Q: The target is a bacterial DUF3850 domain-containing protein, or possibly one domain of it: MSKTHHLKTDHDMFRAVIAGKKTCEIRFDDRGFKVGDTLILKETLYTGEEMKGSESMPLIYTGYEHMTKIKHILRGPVYGLMEGWVILSI

The starting nanobody, numbered sequentially like the target: QVQLVESGGGLVQAGGSLRLSCAASGSGGRMIYAGWYRQAPGKQREVVATSQPGLPPNYADSVKGRFTISRDNDKNTVDLQMNNLKPEDTADYYCRAVFLDSRGTASDYWGQGTQVTVSS

Predicted starting complex, target first:
């Protein structure tokens, strides 16, 4: 049974995915991603770095979402990708 | 453009209650975030309560169980019910709202603030 994963996605990265320019996700695999799983990318207003640095830039979802599926997984450590990290082809 | 106007602040004795209201006027698109913030003299501004469509409200630990944030979509308002007030709750309270227009542009608005003073 495939799983559905909800991922916070920075505004610029989300727009790149929607435009067809960004076709991968780089994530620490804390949830067991598998090929065929569904990703729900949820656009956020501020980046992760911005949210760490300021109470005035909290987690705000824009409400836009994008559904896609994992086609391939490159698992670290390899090619500079650290252990525990993956590149998900979407 | 959107303008946020707070009301409901004032002087209240410890243990009392106040209801703050934040009314949005004008047209800015869809409200995707609303929050109440406060700033006590000599302190940094802090988040008190936040509301986003489709998510449960979020509260600062110091106010959980005493404060309730609510939204009224028909009136385009965001309220903060404050119960069992303590002297430590004395601050300027600010409403914040973020609107997303049909083009995907976010606009961030703050109210002018309303003073809450809790006397012992």
């Amino acid at each position: 049974m495939s799983k559905t994963h909800h991922l916070k996605t920075d505004h610029d990265m989300f727009r790149a995915v929607i435009a067809g320019k960004k076709t991968c996700e780089i994530r620490f695999d804390d949830r067991g991603f598998k090929v065929g799983d569904t990703l729900i990318l949820k656009e956020t207003l501020y980046t992760g770095e911005e949210m760490k640095g300021s109470e005035s830039m909290p987690l705000i979802y824009t409400g836009y979402e994008h559904m896609t599926k994992i086609k391939h997984i490159l698992r670290g450590p390899v090619y500079g990708l650290m252990e525990g990290w993956v590149i998900l082809s979407i | 453009q959107v303008q946020l106007v707070e009301s409901g602040g004032g002087l209240v004795q410890a243990g009392g209650s106040l209801r703050l209201s934040c009314a949005a006027s004008g047209s800015g698109g869809r409200m995707i975030y609303a929050g109440w913030y406060r700033q006590a003299p000599g302190k940094q501004r802090e988040v008190v309560a936040t509301s986003q469509p489709g998510l449960p409200p979020n509260y600062a630990d110091s106010v959980k169980g005493r404060f309730t944030i609510s939204r009224d979509n028909d009136k385009n308002t965001v309220d903060l019910q404050m119960n069992n007030l303590k002297p430590e709750d004395t601050a300027d309270y600010y409403c914040r709202a973020v609107f997303l227009d049909s083009r995907g542009t976010a606009s961030d608005y703050w109210g002018q603030g309303t003073q809450v003073t809790v006397s012992s």

A: All structures and binding outcomes here are computed predictions rather than measurements.

Q: The first round is L55Q in the binder's CDR2, where leucine rests against target Y61. True or false: this would cost the binder some predicted binding.

A: False; predicted binding stays about level. Glutamine also lies against Y61, so this contact seems not to require a hydrophobic side chain. The starting sequence remains the working design.

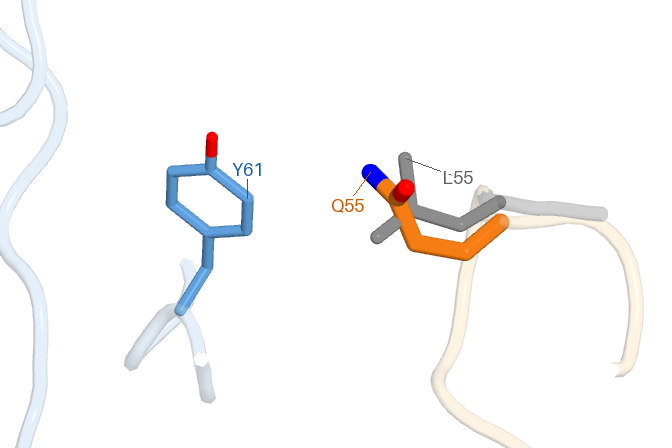
Binder substitution L55Q beside target Y61, with the old side chain gray, the new one orange and the target blue. Here and below, any dashes link polar atoms that lie close in one sampled model; the text goes by what most predictions agree on, which may be fewer bonds.

Q: Next come I32M, A106M and D108M. In CDR1, I32 contacts target I60 and T62; in CDR3, A106 contacts target L45 and D108 grazes target Y46. Is complex formation favoured or disfavoured?

A: Strongly disfavoured in the prediction, with no reliable placement of the binder. Long methionines may crowd the interface, but none can be blamed individually. All are dropped.

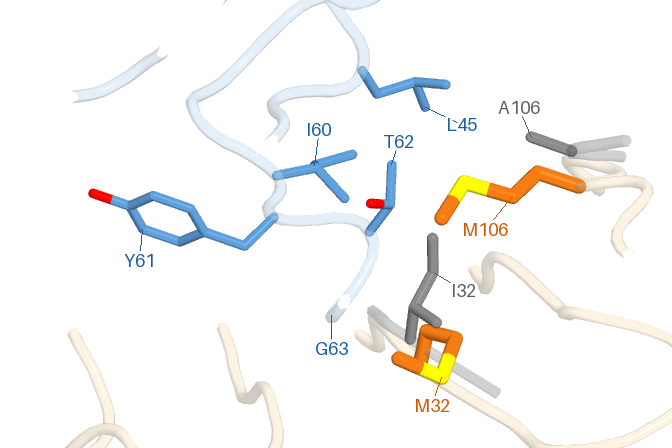
I32M and A106M, laid onto the earlier pose, near target L45 and I60 through G63.

Q: What about I32V with P53F? I32 touches target I60 and T62, while P53 in CDR2 has no lasting contact. Is that bad news for binding?

A: Yes, predicted binding suffers and the pose becomes uncertain. Shortening residue 32 might sacrifice packing, or losing proline might loosen CDR2. The pair is not kept.

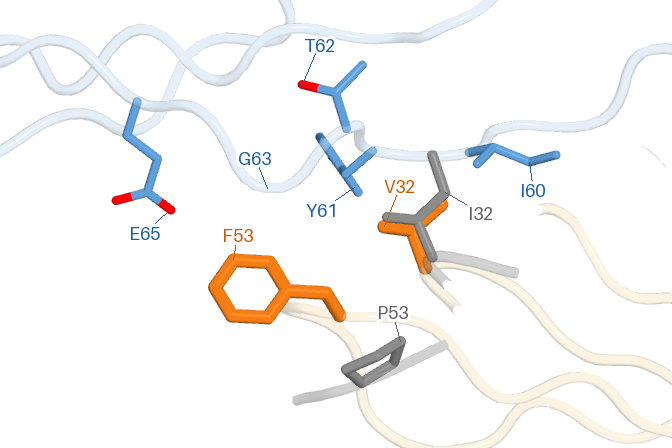
I32V and P53F near target I60 through G63 and E65.

Q: L100 in CDR3 sits against target T62 and Y64. What happens to binding in the L100F variant?

A: It is predicted to stay put. Phenylalanine meets the same residues, so the ring apparently adds little. Leucine stays.

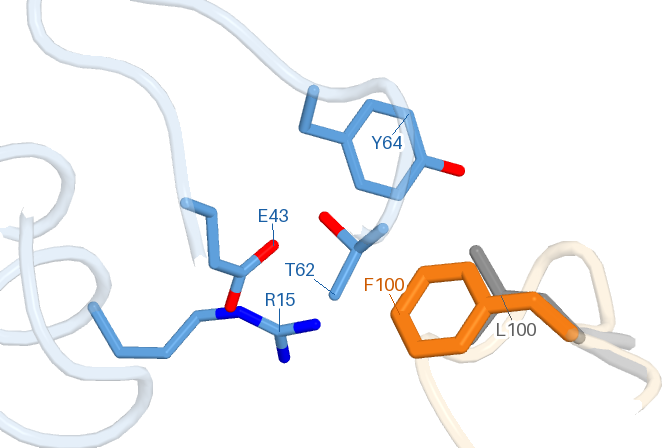
L100F near target R15, E43, T62 and Y64.

Q: G104 in CDR3 only brushes target R15. True or false: G104T would weaken predicted binding.

A: False; computed binding is retained. Threonine packs against target R15 and Y64, while binder I32 loses touch with target T62. These changes may cancel, and the working design stands.

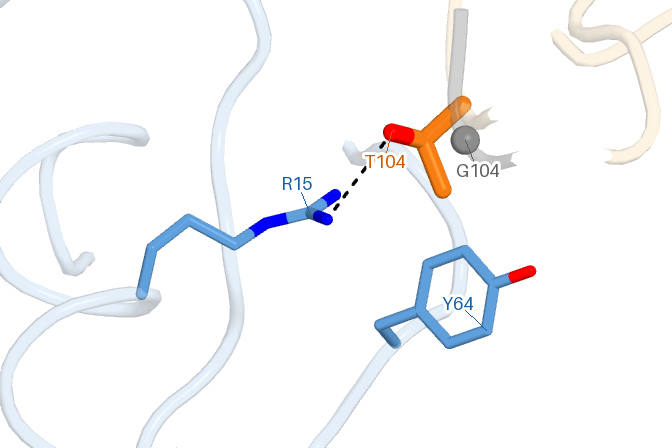
G104T beside target R15 and Y64.

Q: S102, also in CDR3, skims target Y64. Does S102K favour or disfavour the complex?

A: Neither, in the prediction. Lysine finds no consistent partner, suggesting it faces solvent. It is not adopted.

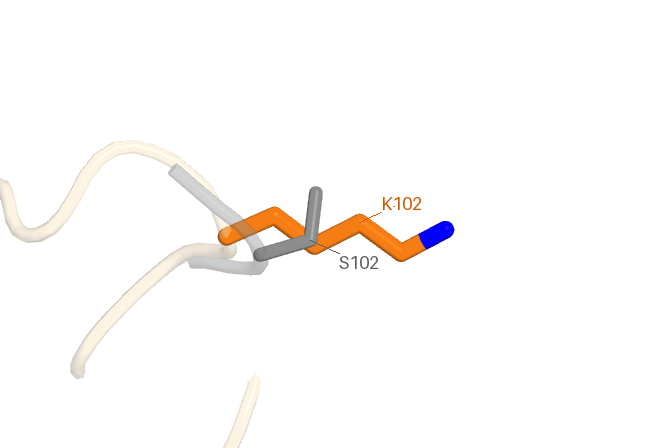
S102K, with no target residue close enough to draw.

Q: R96 in CDR3 hydrogen-bonds to target Y46 and the backbone of target S56. Is R96F bad news?

A: Yes, modelled binding falls and no dependable pose emerges. Phenylalanine cannot make those hydrogen bonds, which probably help hold this arrangement. Arginine stays.

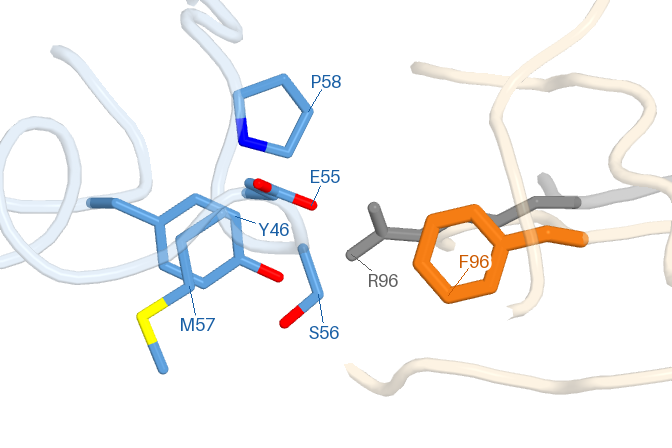
R96F near target Y46 and E55 through P58.

Q: In CDR2, G54 has no stable contact and L55 touches target Y61. What happens with G54F plus L55Q?

A: Predicted binding hardly moves. Glutamine keeps the Y61 contact, and the new phenylalanine finds nothing steady to lean on. Neither is carried forward.

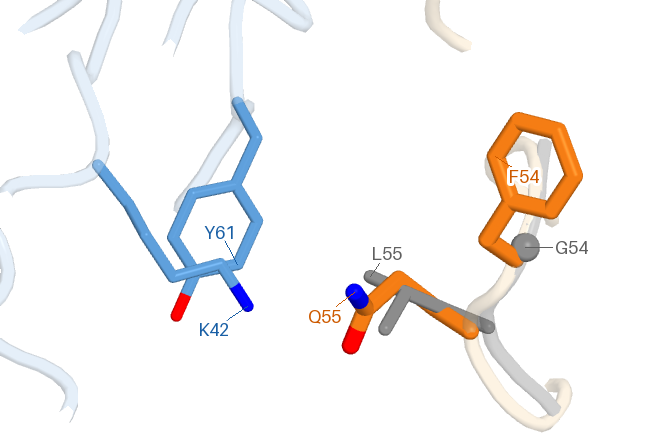
G54F and L55Q near target K42 and Y61.

Q: Now I32V, P53F and G54F come together. I32 touches target I60 and T62; P53 and G54 have no regular partners. True or false: the combination would cost predicted binding.

A: False; it gains predicted binding and becomes the working design. The pose shifts. V32 keeps I60 and T62, F53 lies on target Y61, T62 and G63, and F54 covers target K42, Y61, G63 and E65. Binder R30 picks up target Y64, while binder Y33 leaves target P58 and R96 gives up its hydrogen bonds.

Adding G54F turns the unfavourable I32V and P53F pair into a gain, although it did not help alongside L55Q. The neighbouring rings probably work together, with target G63, which lacks a side chain, letting them approach closely.

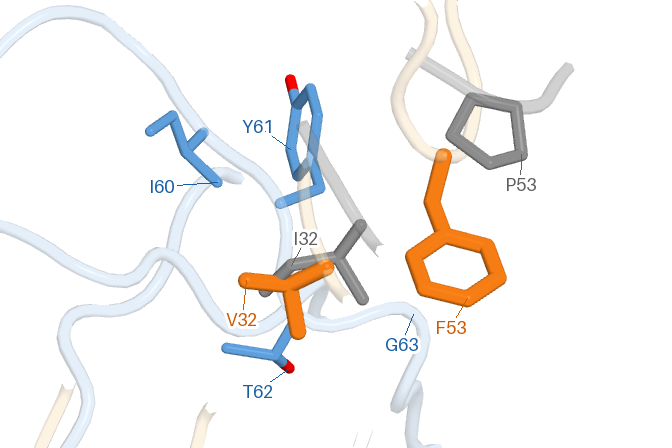
I32V and P53F beside target I60 through G63.

Q: Next are V32I, F54L and L55P. V32 contacts target I60 and T62, F54 spans K42, Y61, G63 and E65, and L55 meets Y61. Is the complex favoured or disfavoured?

A: Disfavoured in the prediction, which no longer settles on a pose. Leucine may cover less surface than the ring, and proline may distort CDR2, but the effects cannot be separated. None is kept.

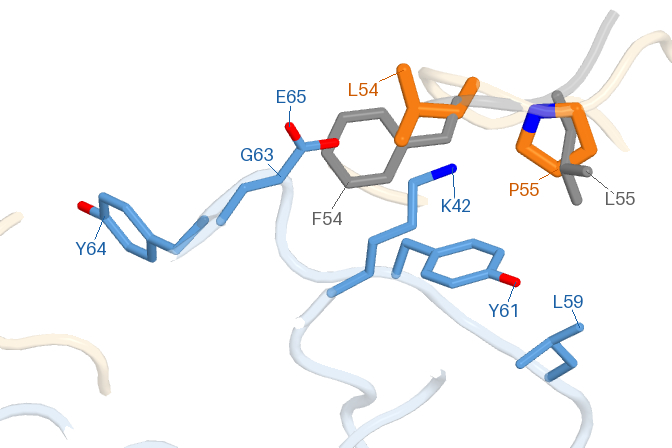
F54L and L55P near target K42, L59, Y61 and G63 through E65.

Q: Is F54W alone bad news, given that F54 rests on target K42, Y61, G63 and E65?

A: Yes, predicted binding drops and the placement is doubtful. Being aromatic is apparently not enough, and the larger indole may fit poorly. F54 stays.

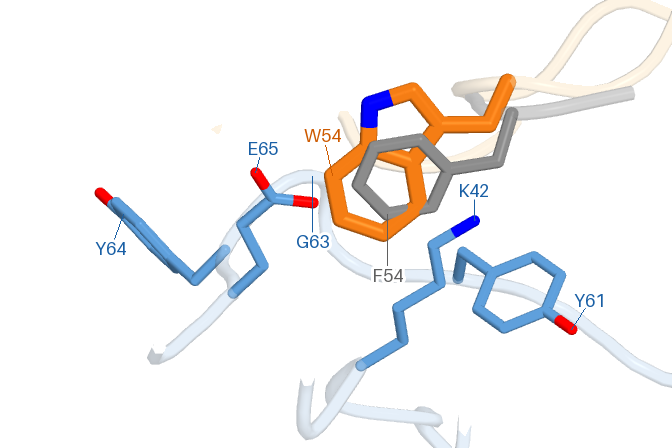
F54W near target K42, Y61 and G63 through E65.

Q: What happens with F54S, which puts serine in place of the ring on that same patch?

A: Predicted binding falls sharply, with no trustworthy pose. Serine is probably too small and polar to cover the patch. Together with the tryptophan result, this suggests a need for phenylalanine's size and shape, so it remains.

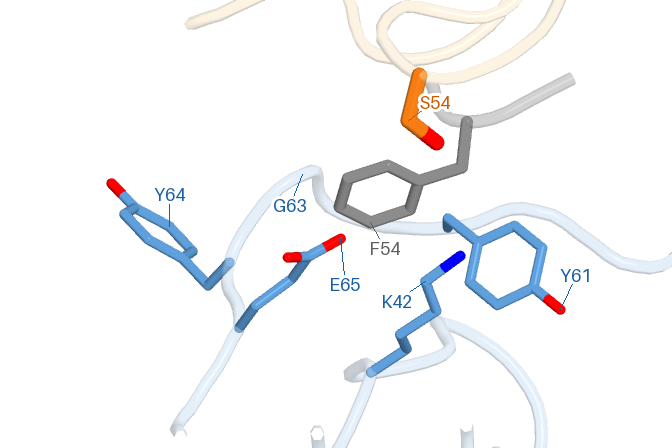
F54S near target K42, Y61 and G63 through E65.

Q: Y33 in CDR1 leans on target I60. True or false: Y33W would reduce predicted binding.

A: False; it is expected to hold about steady. Tryptophan still meets I60, though binder Q52 loses its hydrogen bond to the backbone of target Y61. Extra bulk seems tolerated but unrewarded, and the working design is unchanged.

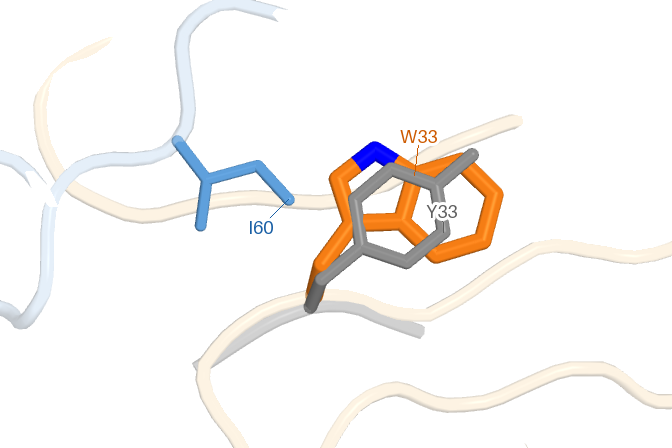
Y33W beside target I60.

Q: Consider Y33N, F53I and A106G. Y33 touches target I60, F53 covers Y61 through G63, and A106 meets L45. Is complex formation favoured or disfavoured?

A: Heavily disfavoured in the prediction, and the pose is unresolved. Each substitution shrinks a contacting side chain, so lost packing is plausible, though their shares are unknown. All are discarded.

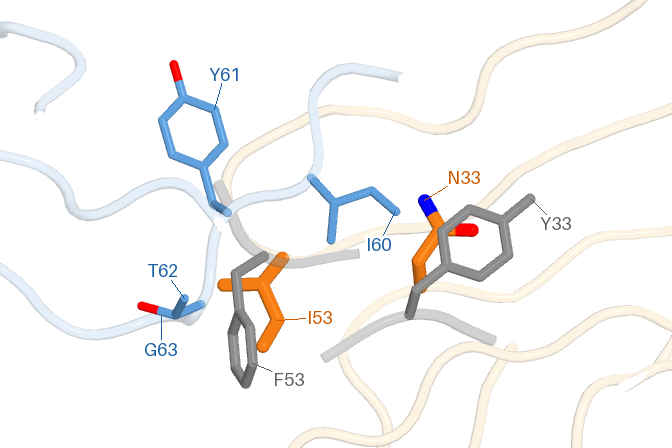
F53I and Y33N near target I60 through G63.

Q: In the current pose, binder G104 just grazes target H11. Is G104H bad news?

A: No, good news: predicted binding rises greatly, and this becomes the working design. Histidine packs against target H11 and L45, and hydrogen-bonds to H11 and the L45 backbone. A ring carrying polar nitrogens likely fills space that glycine left empty while satisfying nearby polar groups. The earlier threonine was tried in a different pose, so it is an imperfect comparison.

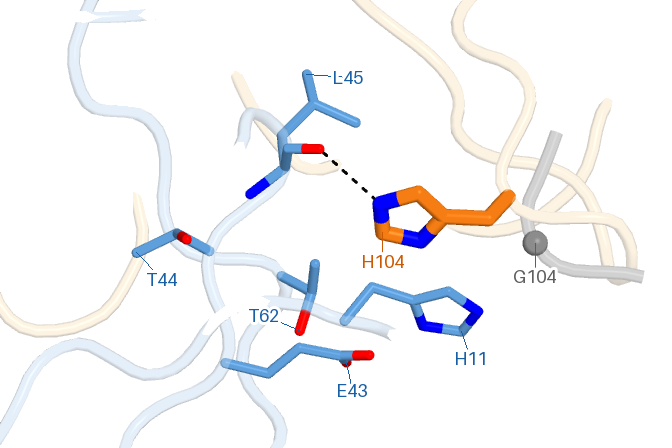
G104H near target H11, E43, T44, L45 and T62.

Q: Binder R30 in CDR1 hydrogen-bonds to the backbone of target T62 and touches Y64. Y33 contacts target I60, and F53 covers Y61 through G63. What happens with R30D, Y33S and F53T?

A: Predicted binding goes far down, leaving no convincing pose. Short polar side chains probably cannot replace that packing, and aspartate also reverses a charge. No single cause is isolated, and none is kept.

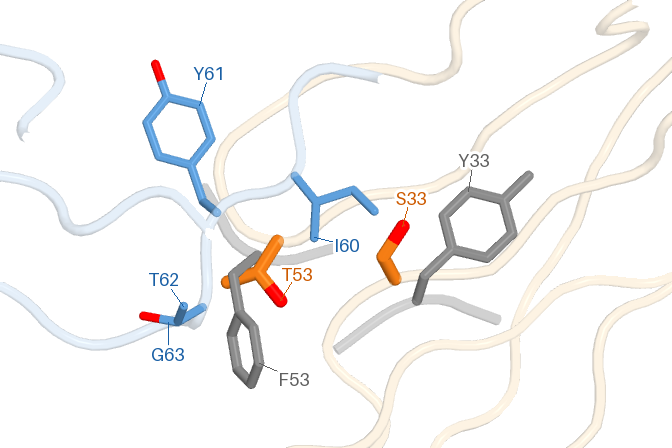
F53T and Y33S near target I60 through G63.

Q: Now take R30Y with Y33L, again replacing the arginine at target T62 and Y64 and the tyrosine on I60. True or false: predicted binding would be lost.

A: False; predicted binding improves, and both enter the working design. Y30 keeps the hydrogen bond to the T62 backbone and packs against both T62 and Y64, while L33 only brushes I60. Broader packing by Y30 is a plausible reason, but neither substitution is tested alone.

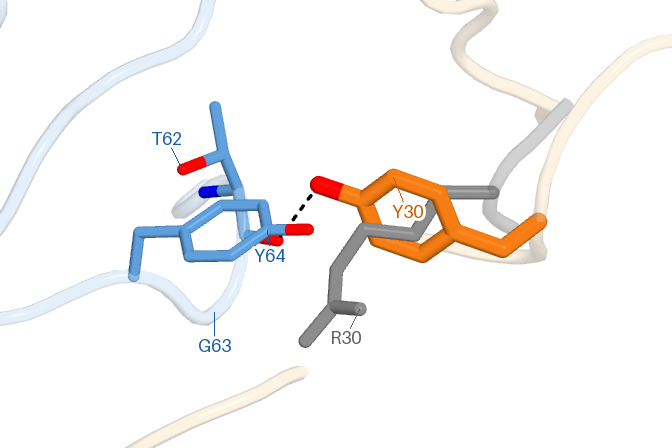
R30Y beside target T62, G63 and Y64.

Q: What about Y30R, V32I and L55V? Y30 engages target T62 and Y64, V32 touches I60 and T62, and L55 meets Y61. Is the complex favoured or disfavoured?

A: Neither; the prediction is about the same. R30 keeps the backbone hydrogen bond and lies against target G63 and Y64, I32 additionally reaches target L45, and V55 stays on Y61. Binder L100 loses its contact with L45. These trades may balance, and they suggest tyrosine is not essential at 30. The working design stands.

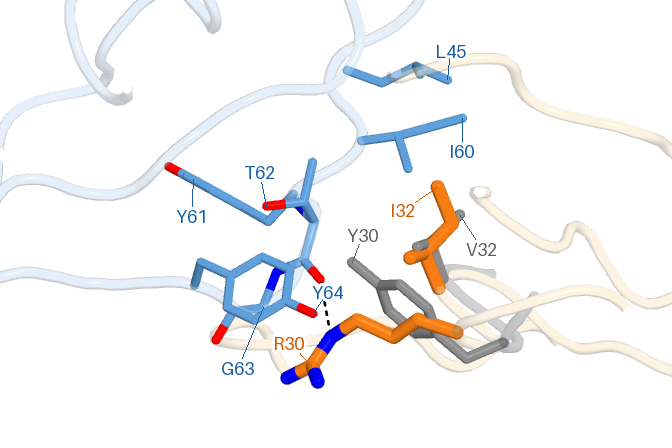
V32I and Y30R near target L45 and I60 through Y64.

Q: Which design comes out best overall?

A: The one carrying R30Y, I32V, Y33L, P53F, G54F and G104H. Its predicted binding is far better than the start's, and its interface is modelled with confidence: QVQLVESGGGLVQAGGSLRLSCAASGSGGYMVLAGWYRQAPGKQREVVATSQFFLPPNYADSVKGRFTISRDNDKNTVDLQMNNLKPEDTADYYCRAVFLDSRHTASDYWGQGTQVTVSS

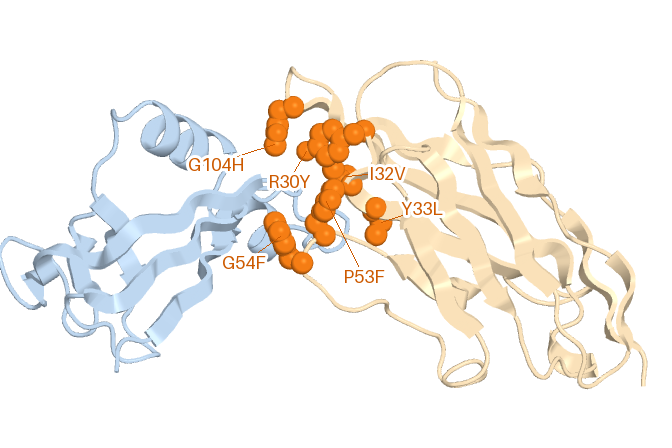
The final complex, with the target pale blue, the binder pale orange and side chains that differ from the start as orange spheres.

Q: What does this target want from a binder?

A: The predictions favour covering the target's L59 to E65 stretch and securing a further hold at H11 and L45. In CDR2, that means phenylalanines at 53 and 54 over target Y61 and G63, with Q52 hydrogen-bonding to the L59 and Y61 backbone. In CDR3, they favour histidine at 104 for packing and hydrogen bonds, with L100 and A106 against target L45. In CDR1, they favour tyrosine or arginine at 30 to reach the T62 backbone, and valine or isoleucine at 32 against I60 and T62. Positions 33 and 55 look more tolerant.

They argue against replacing F54 with something much smaller or bulkier, shrinking several contacting side chains at once, or introducing several methionines together. They also favour judging neighbouring substitutions in combination, since a ring that finds no partner in one setting can carry the interface in another.